# Designing an antibody Fv against immunity protein 51

The target is immunity protein 51 of a polymorphic toxin system.

Target sequence: MTRLFLVKDGETELWVAALVDEDVWTYVGNTGKFHRNEGARHDYYFLNELEYVEIGIAEAQRLIRAGVGKVDEAEFPDSVQRWQQDTEPMDAEVVFASMAADLA

Starting Fv, numbered sequentially along each chain (H: heavy, L: light; target residues take no prefix): VH: EVQLVQSGAEVKKPGESLKISCKGSGYTSENDLFGWVRQMPGKGLEWMGDILLNYGETTYSEKFKVQVTISADKSISTAYLQWSSLKASDTAMYYCARRTIFRTGGKRIYYYYWGQGTLVTVSS VL: DIVMTQTPLSLSVTPGQPASISCRSSQSPNPFLFQPGLHWYLQKPGQSPQLLIYKTSNRYSGVPDRFSGSGSGTDFTLKISRVEAEDVGVYYCSQRFSYTKTFGQGTKVEIK

Modelled complex:
């Protein structure tokens, strides 16, 4: 059960997110991987401060190549460090493969 | 007009319980977020926690998490802040704040409101 | 918890002159809320707080264009291009970091 989203704030494209079962992961361009994101999960289910637009694999790949999800390390040094130290990230190919299997 | 109306001022003694309320009126949405903010006399604002009115999900400041209970009754659009045993140090103004989201024409419109405050005085 | 530090804590301004208030966070904002940004509030004497600026630079409805916000990372600024008598009060910044929200200690603005 994998669904992909473009996460937006107004017209600003912020993140590519994956809902994998009940957990939310965001693609972090700085690491090139999906990382479990408790804040995004909380927003998705309970705050809805941001907009979640469901997308397909092709659009997700386009957004990633366009740099969506890459943050300025000077502005967010602690966050980038935490993502770099994450021991359980997920490769984008794994996320996309799980979505293709669900569609079958 | 959309408003937040808080319950009236309270004068209590240490050890007493108290439950104060914040009622939202006007436009409602399924994602109404109510927050509680403390302002001690002559001091600044302190966030205490939030509740999603329709789902009852709460988030607490670590400082306040064991000191108060936040709850809601969605049938009357009301959030609550509750103490089981008041202390003199709980003397403060308590504000509620509301964020509601309206969706129109494919766009999300955010409304932010503050209640008038509830003064709680705890003294022997 | 994140500490939000405002400077100055007090400001006396001649009417019509600019004012600038800084807010610094002890940690980077949490991008898990995707540009959580910094909010600015004004609490006028004897009133509840009111939202001025949300997500760093967006003016809330009804807020005059003499108010502007900017910043990134840990450093944020509220500017008032021409201070008016109705602008007196205490200004607070706040930021949500993941689940939690923190206010600055406040900046009192007075007219001299």

All structures and binding effects here are inferred by computation rather than observed.

## The light-chain loops and CDR-H2

Variant 1. Is the target predicted to be bound less tightly after L:G37->L?

Result: No, more tightly. The glycine in CDR-L1 has no lasting contact with the target, whereas leucine reaches E49, and H:L52 also comes to rest against L47. The added side chain plausibly fills unused space beside E49. This variant becomes the incumbent, the design that subsequent swaps build on and are compared with.

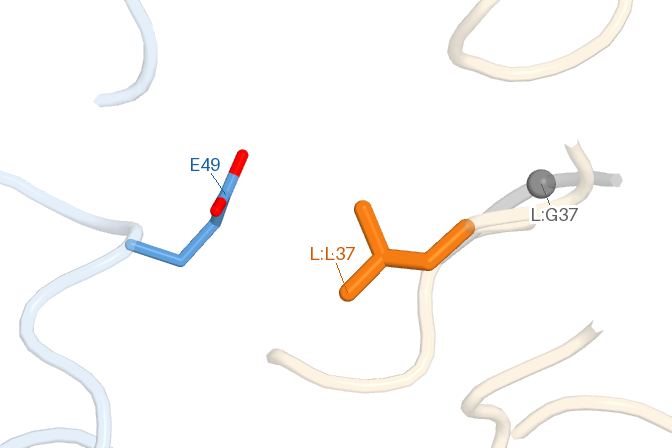
L:G37->L beside E49, with the old binder laid onto the new pose, the old side chain gray, the new one orange and the target blue. Throughout, dashed lines are the polar contacts of just the one model drawn; the text follows the consensus of the predictions, so the two can differ.

Variant 2. Does H:D50->I/L:F32->M make this a weaker binder in the prediction?

Result: Yes, far weaker. In CDR-H2, H:50 only grazes L47 as either residue. At L:32, methionine trades the ring's packing against W15 and L50 for N37, G39 and A40, with a backbone hydrogen bond to W15. The whole pose shifts, and neither swap can be blamed separately. The incumbent stays.

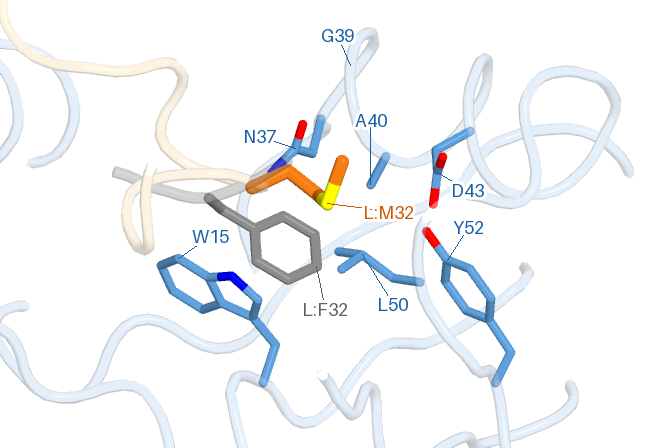
L:F32->M among target residues W15, N37, G39, A40 and L50.

Variant 3. Does H:L52->N/L:S98->I reduce computed binding?

Result: No, it increases it. H:L52 lies against F46, L47 and N48; asparagine keeps only F46 but hydrogen-bonds to its backbone. In CDR-L3, isoleucine replaces an unengaged serine, meeting G39 and H42 and bonding to H42 through its own backbone. H:L33 and H:D50 close around F46 and H:Y55 reaches Y45, although H:T59 loses H42. Either the polar anchor or the added nonpolar surface could explain the gain. Both swaps are carried forward.

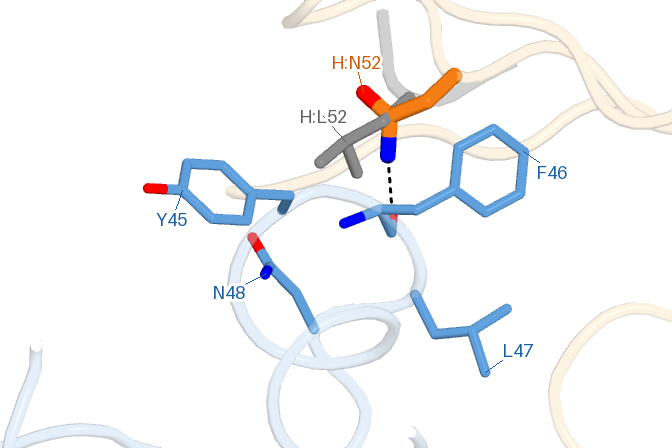
H:L52->N beside target residues Y45, F46, L47 and N48.

Variant 4. After L:F32->D/L:Q35->V, how well is the Fv expected to bind?

Result: Probably about as well as before. Aspartate gives up the ring's contacts with A40, D43 and L50, but keeps the backbone bond to W15 and adds hydrogen bonds to N37 and the G39 backbone. Valine reaches D9 and L14, where glutamine has no stable partner. Gains and losses may cancel, and neither swap is kept.

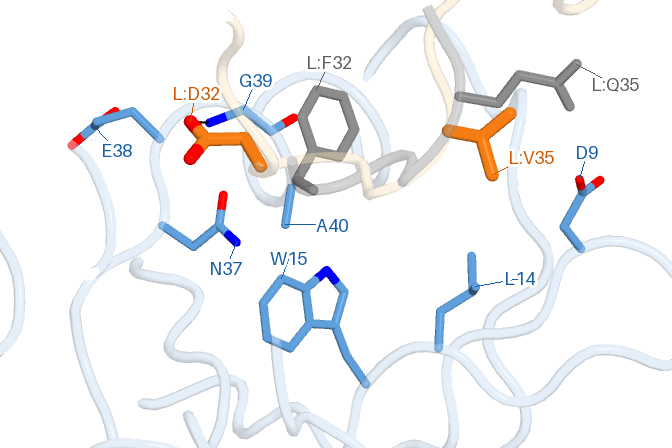
L:F32->D/L:Q35->V with target residues D9, L14, W15, N37 and G39.

Variant 5. Will the modelled target be held less tightly after L:F34->S?

Result: No, about equally tightly. Serine preserves phenylalanine's contact with L14 and adds a hydrogen bond to D9, while elsewhere H:Y110 stops leaning on E49. An aromatic ring seems dispensable at L:34. The incumbent is unchanged.

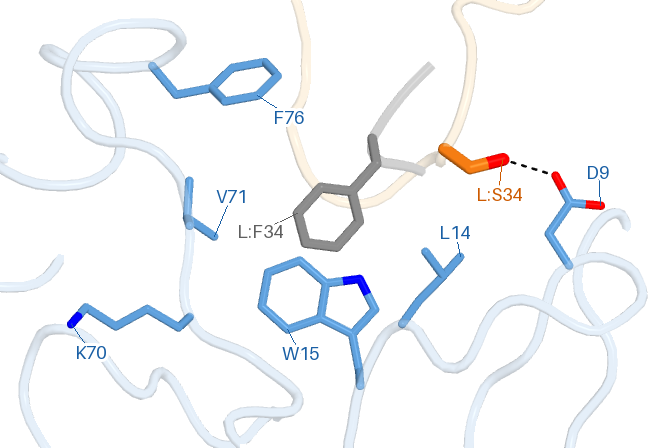
L:F34->S near target residues D9, L14 and W15.

Variant 6. Would H:N52->H give a weaker predicted binder?

Result: Yes, a weaker one. Histidine retains both the F46 contact and the bond to its backbone, and even adds a hydrogen bond to N48, but H:Y55 loses Y45. The larger ring may unsettle the loop, though the contacts do not clearly explain the decline. An extra hydrogen bond is no guarantee of improvement, and asparagine stays.

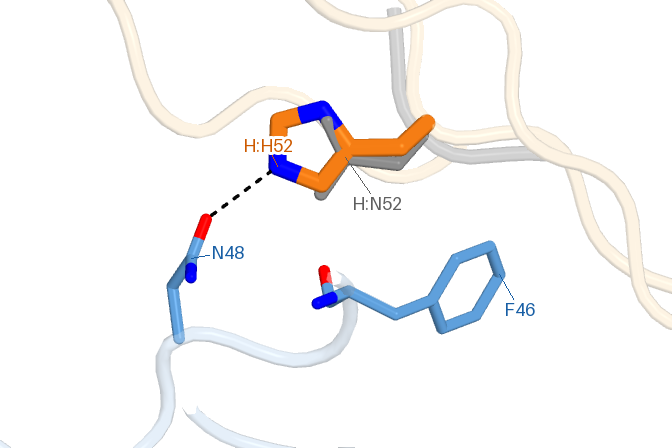
H:N52->H beside target residues F46 and N48.

Variant 7. Does H:N52->H/L:I98->V lower predicted binding?

Result: Yes, it lowers it. Histidine again preserves asparagine's interactions with F46. The shorter valine still touches G39 but loses isoleucine's packing and backbone bond with H42. Since histidine alone is already unfavorable, the cost of valine, if any, is uncertain. Both swaps are dropped.

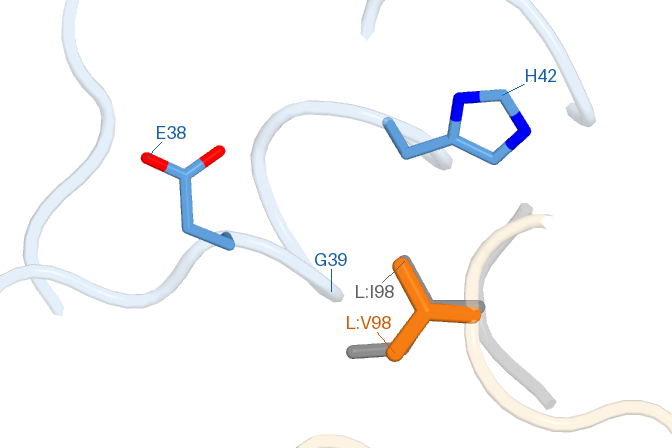
L:I98->V with target residues E38, G39 and H42.

## CDR-L1 and CDR-H3

Variant 8. How does computed binding fare after L:S28->N/L:L33->M?

Result: It is probably poorer than before. Serine at L:28 just brushes D78, while asparagine lies against F76. At L:33, leucine's contact with L50 disappears and methionine finds no steady replacement. The pose moves, parting L:P29 from F76 and L:P31 from W83. The pair may disturb how CDR-L1 sits on these aromatic residues, and the incumbent stands.

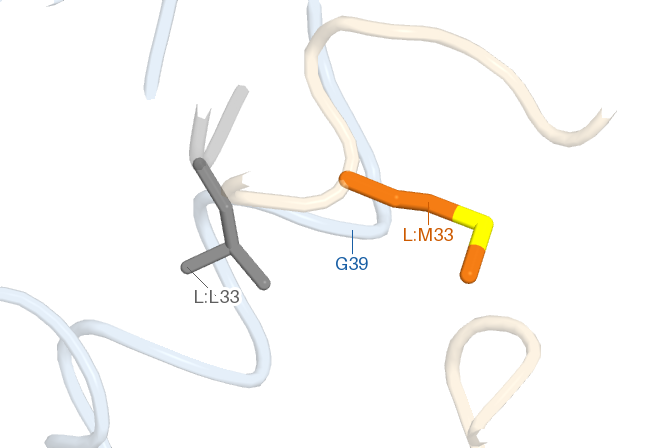
L:L33->M near target residue G39, with the old binder laid onto the new pose.

Variant 9. Is the target expected to be bound less tightly after H:R99->A/H:R108->E?

Result: Yes, much less tightly. In CDR-H3, H:R99 forms a salt bridge with E49 and a hydrogen bond to the L47 backbone; alanine does neither. H:R108 bonds to the backbone of N48 and L50 and rests on E51, whereas glutamate puts a negative charge beside that acid. The salt bridge from H:R103 to E51 also breaks. Lost charge complementarity is the likely cause, though each swap's share is unknown. The arginines stay.

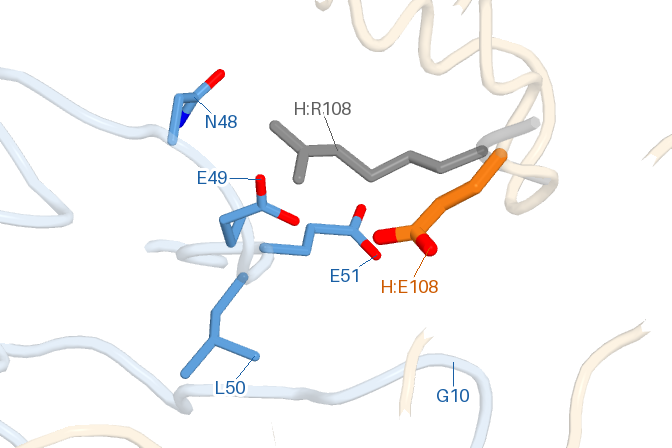
H:R108->E facing target residues N48, E49, L50 and E51.

Variant 10. Does L:L33->W/L:F34->G make the modelled binder weaker?

Result: Not weaker; stronger, in fact. Leucine touches only L50, while tryptophan spreads across D43, L47, E49 and L50. Glycine nearly abandons phenylalanine's contact with L14. Elsewhere, L:S28 meets D78, and L:I98 gains E38 but loses its backbone bond to H42. The broad indole may suit the target's leucines and the carbon portions of its acidic side chains, and glycine may let the loop adjust, but neither swap is tested alone. Both enter the incumbent.

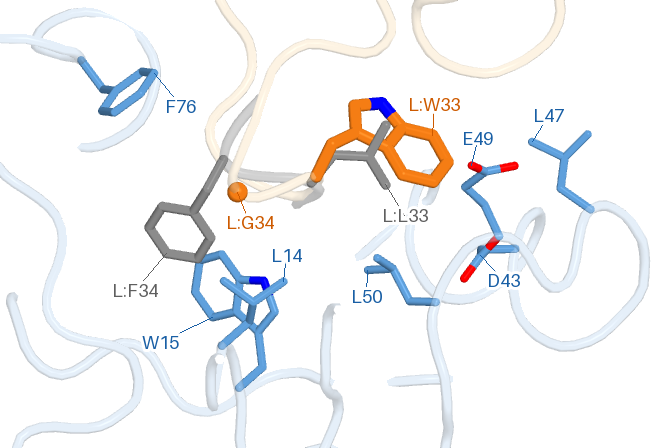
L:L33->W/L:F34->G with target residues L14, D43, L47, E49 and L50.

## CDR-L1 with CDR-H1 and CDR-H2

Variant 11. Does H:T58->Y/L:W33->R reduce predicted binding?

Result: Yes, it reduces it. H:58 in CDR-H2 hardly reaches F46 before or after. Arginine forms a salt bridge with D43 but forfeits tryptophan's contacts with L47, E49 and L50, and H:R108 loses its bond to the L50 backbone. A charged group may be a poor match for this partly nonpolar patch, although the tyrosine could contribute. Neither swap is kept.

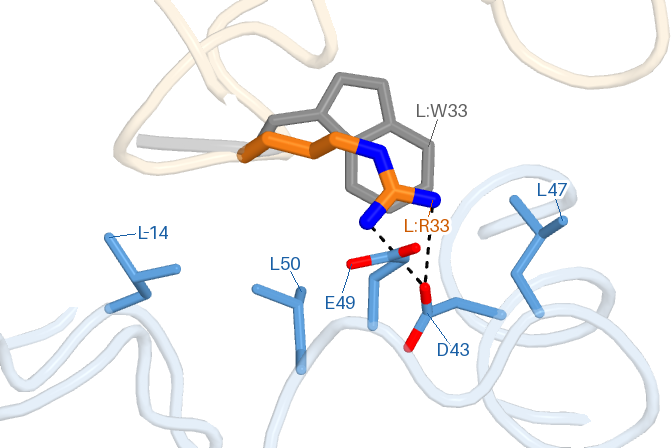
L:W33->R among target residues D43, L47, E49 and L50.

Variant 12. After H:N31->E, how well is the Fv predicted to bind?

Result: Probably about as well as the incumbent, which stays. In CDR-H1, glutamate remains against N48 without asparagine's hydrogen bond, and H:Y55 loses its own bond to N48. These particular hydrogen bonds appear to add little, perhaps because water can replace them.

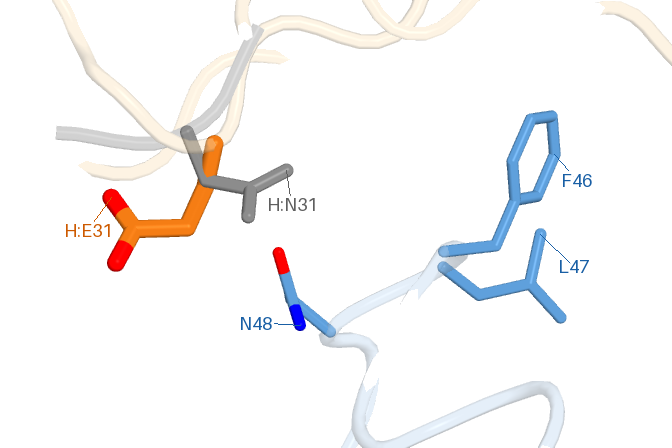
H:N31->E near target residues F46, L47 and N48.

Variant 13. Will H:E57->Y/L:W33->N loosen the computed hold on the target?

Result: Yes, it loosens. Tyrosine in CDR-H2 lies against F46, as glutamate does. Asparagine at L:33 merely skims D9, L14 and L50 in place of tryptophan's broad contact. L:S28 also lets go of D78, and H:Y55 loses its bond to N48. Lost nonpolar packing at L:33 is a plausible cause, though it is not isolated. The incumbent remains.

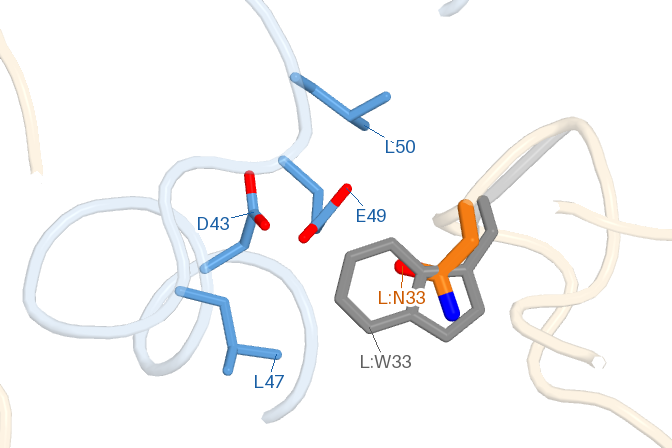
L:W33->N with target residues D43, L47, E49 and L50.

Variant 14. Is the Fv predicted to be a weaker binder with H:N31->D?

Result: Not weaker, just roughly equivalent. Like asparagine, aspartate touches N48 and hydrogen-bonds to it. H:R108 gains bonds to N48 and the E49 backbone, while H:Y55 loses its bond to N48. Together with variant 12, this suggests that H:31 tolerates a negative charge. The swap is not carried forward.

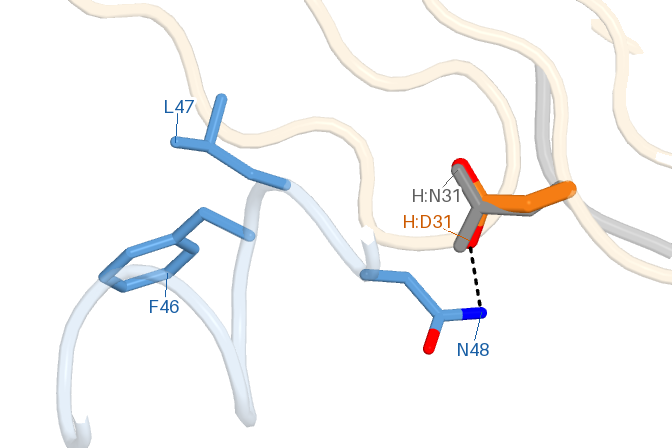
H:N31->D beside target residues F46, L47 and N48.

## The loops around W15, G39 and F46

Variant 15. Does L:P31->N/L:F32->S diminish modelled binding?

Result: Yes, it does. Proline nestles against F76, S79 and W83; asparagine keeps the aromatic partners and exchanges S79 for W15 and V71. Serine retains G39 and the backbone bond to W15 and adds a hydrogen bond to N37, but sheds the ring's packing against W15, A40, D43 and L50. Losing proline's rigidity, phenylalanine's bulk or both may be responsible. The incumbent stays.

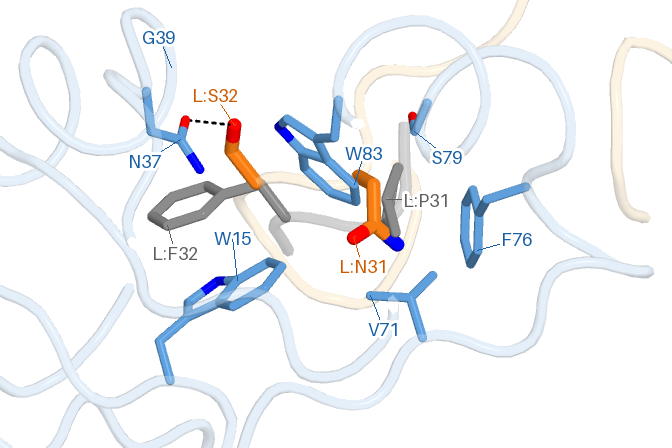
L:P31->N/L:F32->S with target residues W15, N37, G39, F76, S79 and W83.

Variant 16. How well is the design expected to bind after H:N52->L/L:I98->E?

Result: Probably far less well. Leucine still touches F46, but its side chain cannot hydrogen-bond to the backbone there. H:L33 and H:D50 leave F46 and H:Y55 leaves Y45, reversing the gains of variant 3. Glutamate keeps G39 but loses E38 and H42, possibly through repulsion by E38. Either swap or both could matter, and neither is kept.

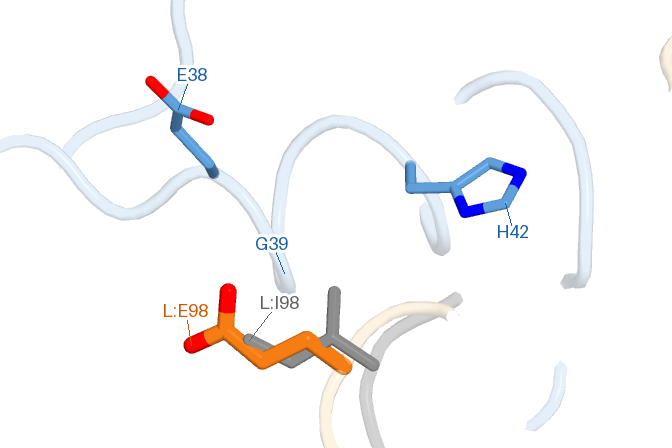
L:I98->E beside target residues E38, G39 and H42.

Variant 17. Is the target predicted to be bound less tightly after L:F32->S/L:W33->L?

Result: No, about equally tightly. Serine again trades the ring's broad packing for a hydrogen bond to N37, and leucine keeps only D43 of tryptophan's partners. New hydrogen bonds from the L:Q35 backbone to D9 and from L:Y99 to E38 may compensate, but the contacts do not fully explain the tie. It suggests that neither ring is indispensable, and that losing proline may be the larger problem in variant 15. The incumbent is retained.

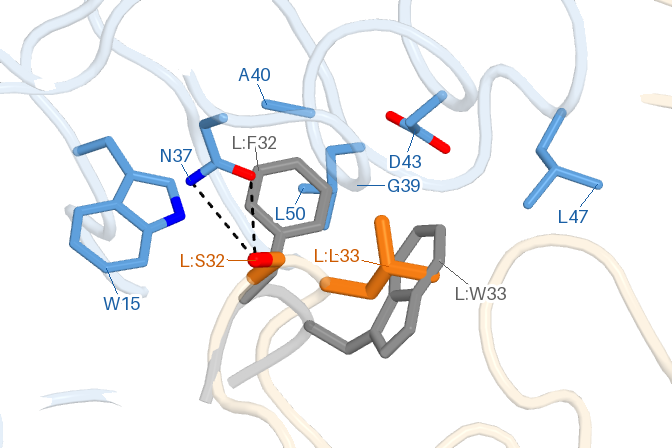
L:F32->S/L:W33->L with target residues W15, N37, G39, D43, L47 and L50.

## The whole interface

The best design is variant 10, which carries H:L52->N/L:L33->W/L:F34->G/L:G37->L/L:S98->I. It is predicted to bind far better than the starting Fv, and its interface is modelled with confidence.

Final sequence: VH: EVQLVQSGAEVKKPGESLKISCKGSGYTSENDLFGWVRQMPGKGLEWMGDINLNYGETTYSEKFKVQVTISADKSISTAYLQWSSLKASDTAMYYCARRTIFRTGGKRIYYYYWGQGTLVTVSS VL: DIVMTQTPLSLSVTPGQPASISCRSSQSPNPFWGQPLLHWYLQKPGQSPQLLIYKTSNRYSGVPDRFSGSGSGTDFTLKISRVEAEDVGVYYCSQRFIYTKTFGQGTKVEIK

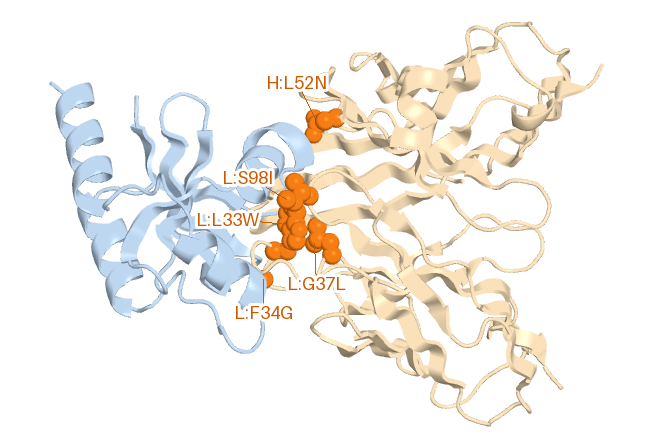
The final complex, with the target pale blue, the binder pale orange and the side chains that differ from the start as orange spheres.

Along target residues L47 to E51, the predictions favor positive charge and hydrogen bonds to the backbone, supplied between them by H:R99, H:R103, H:R108 and H:Y110. Leucine at L:37, which meets E49 when introduced, is the only swap shown to help on its own. Around F46, they favor a compact hydrogen-bonding asparagine at H:52, accompanied by H:L33, H:D50 and H:Y55. That asparagine succeeds together with a nonpolar isoleucine at L:98, facing E38, G39 and H42.

In CDR-L1, the predictions favor proline at L:31 against F76 and W83, and a hydrophobic residue at L:33. Tryptophan there, paired with glycine at L:34, makes the broadest contact, although leucine does about as well alongside serine at L:32. H:31 and L:34 have some latitude, as does L:32 in certain combinations.

The clearest changes to avoid are stripping positive charge from CDR-H3 and putting histidine at H:52. On the evidence of paired swaps only, the predictions also discourage leucine at H:52 with glutamate at L:98, isoleucine at H:50 with methionine at L:32, and arginine, asparagine or the flexible methionine at L:33.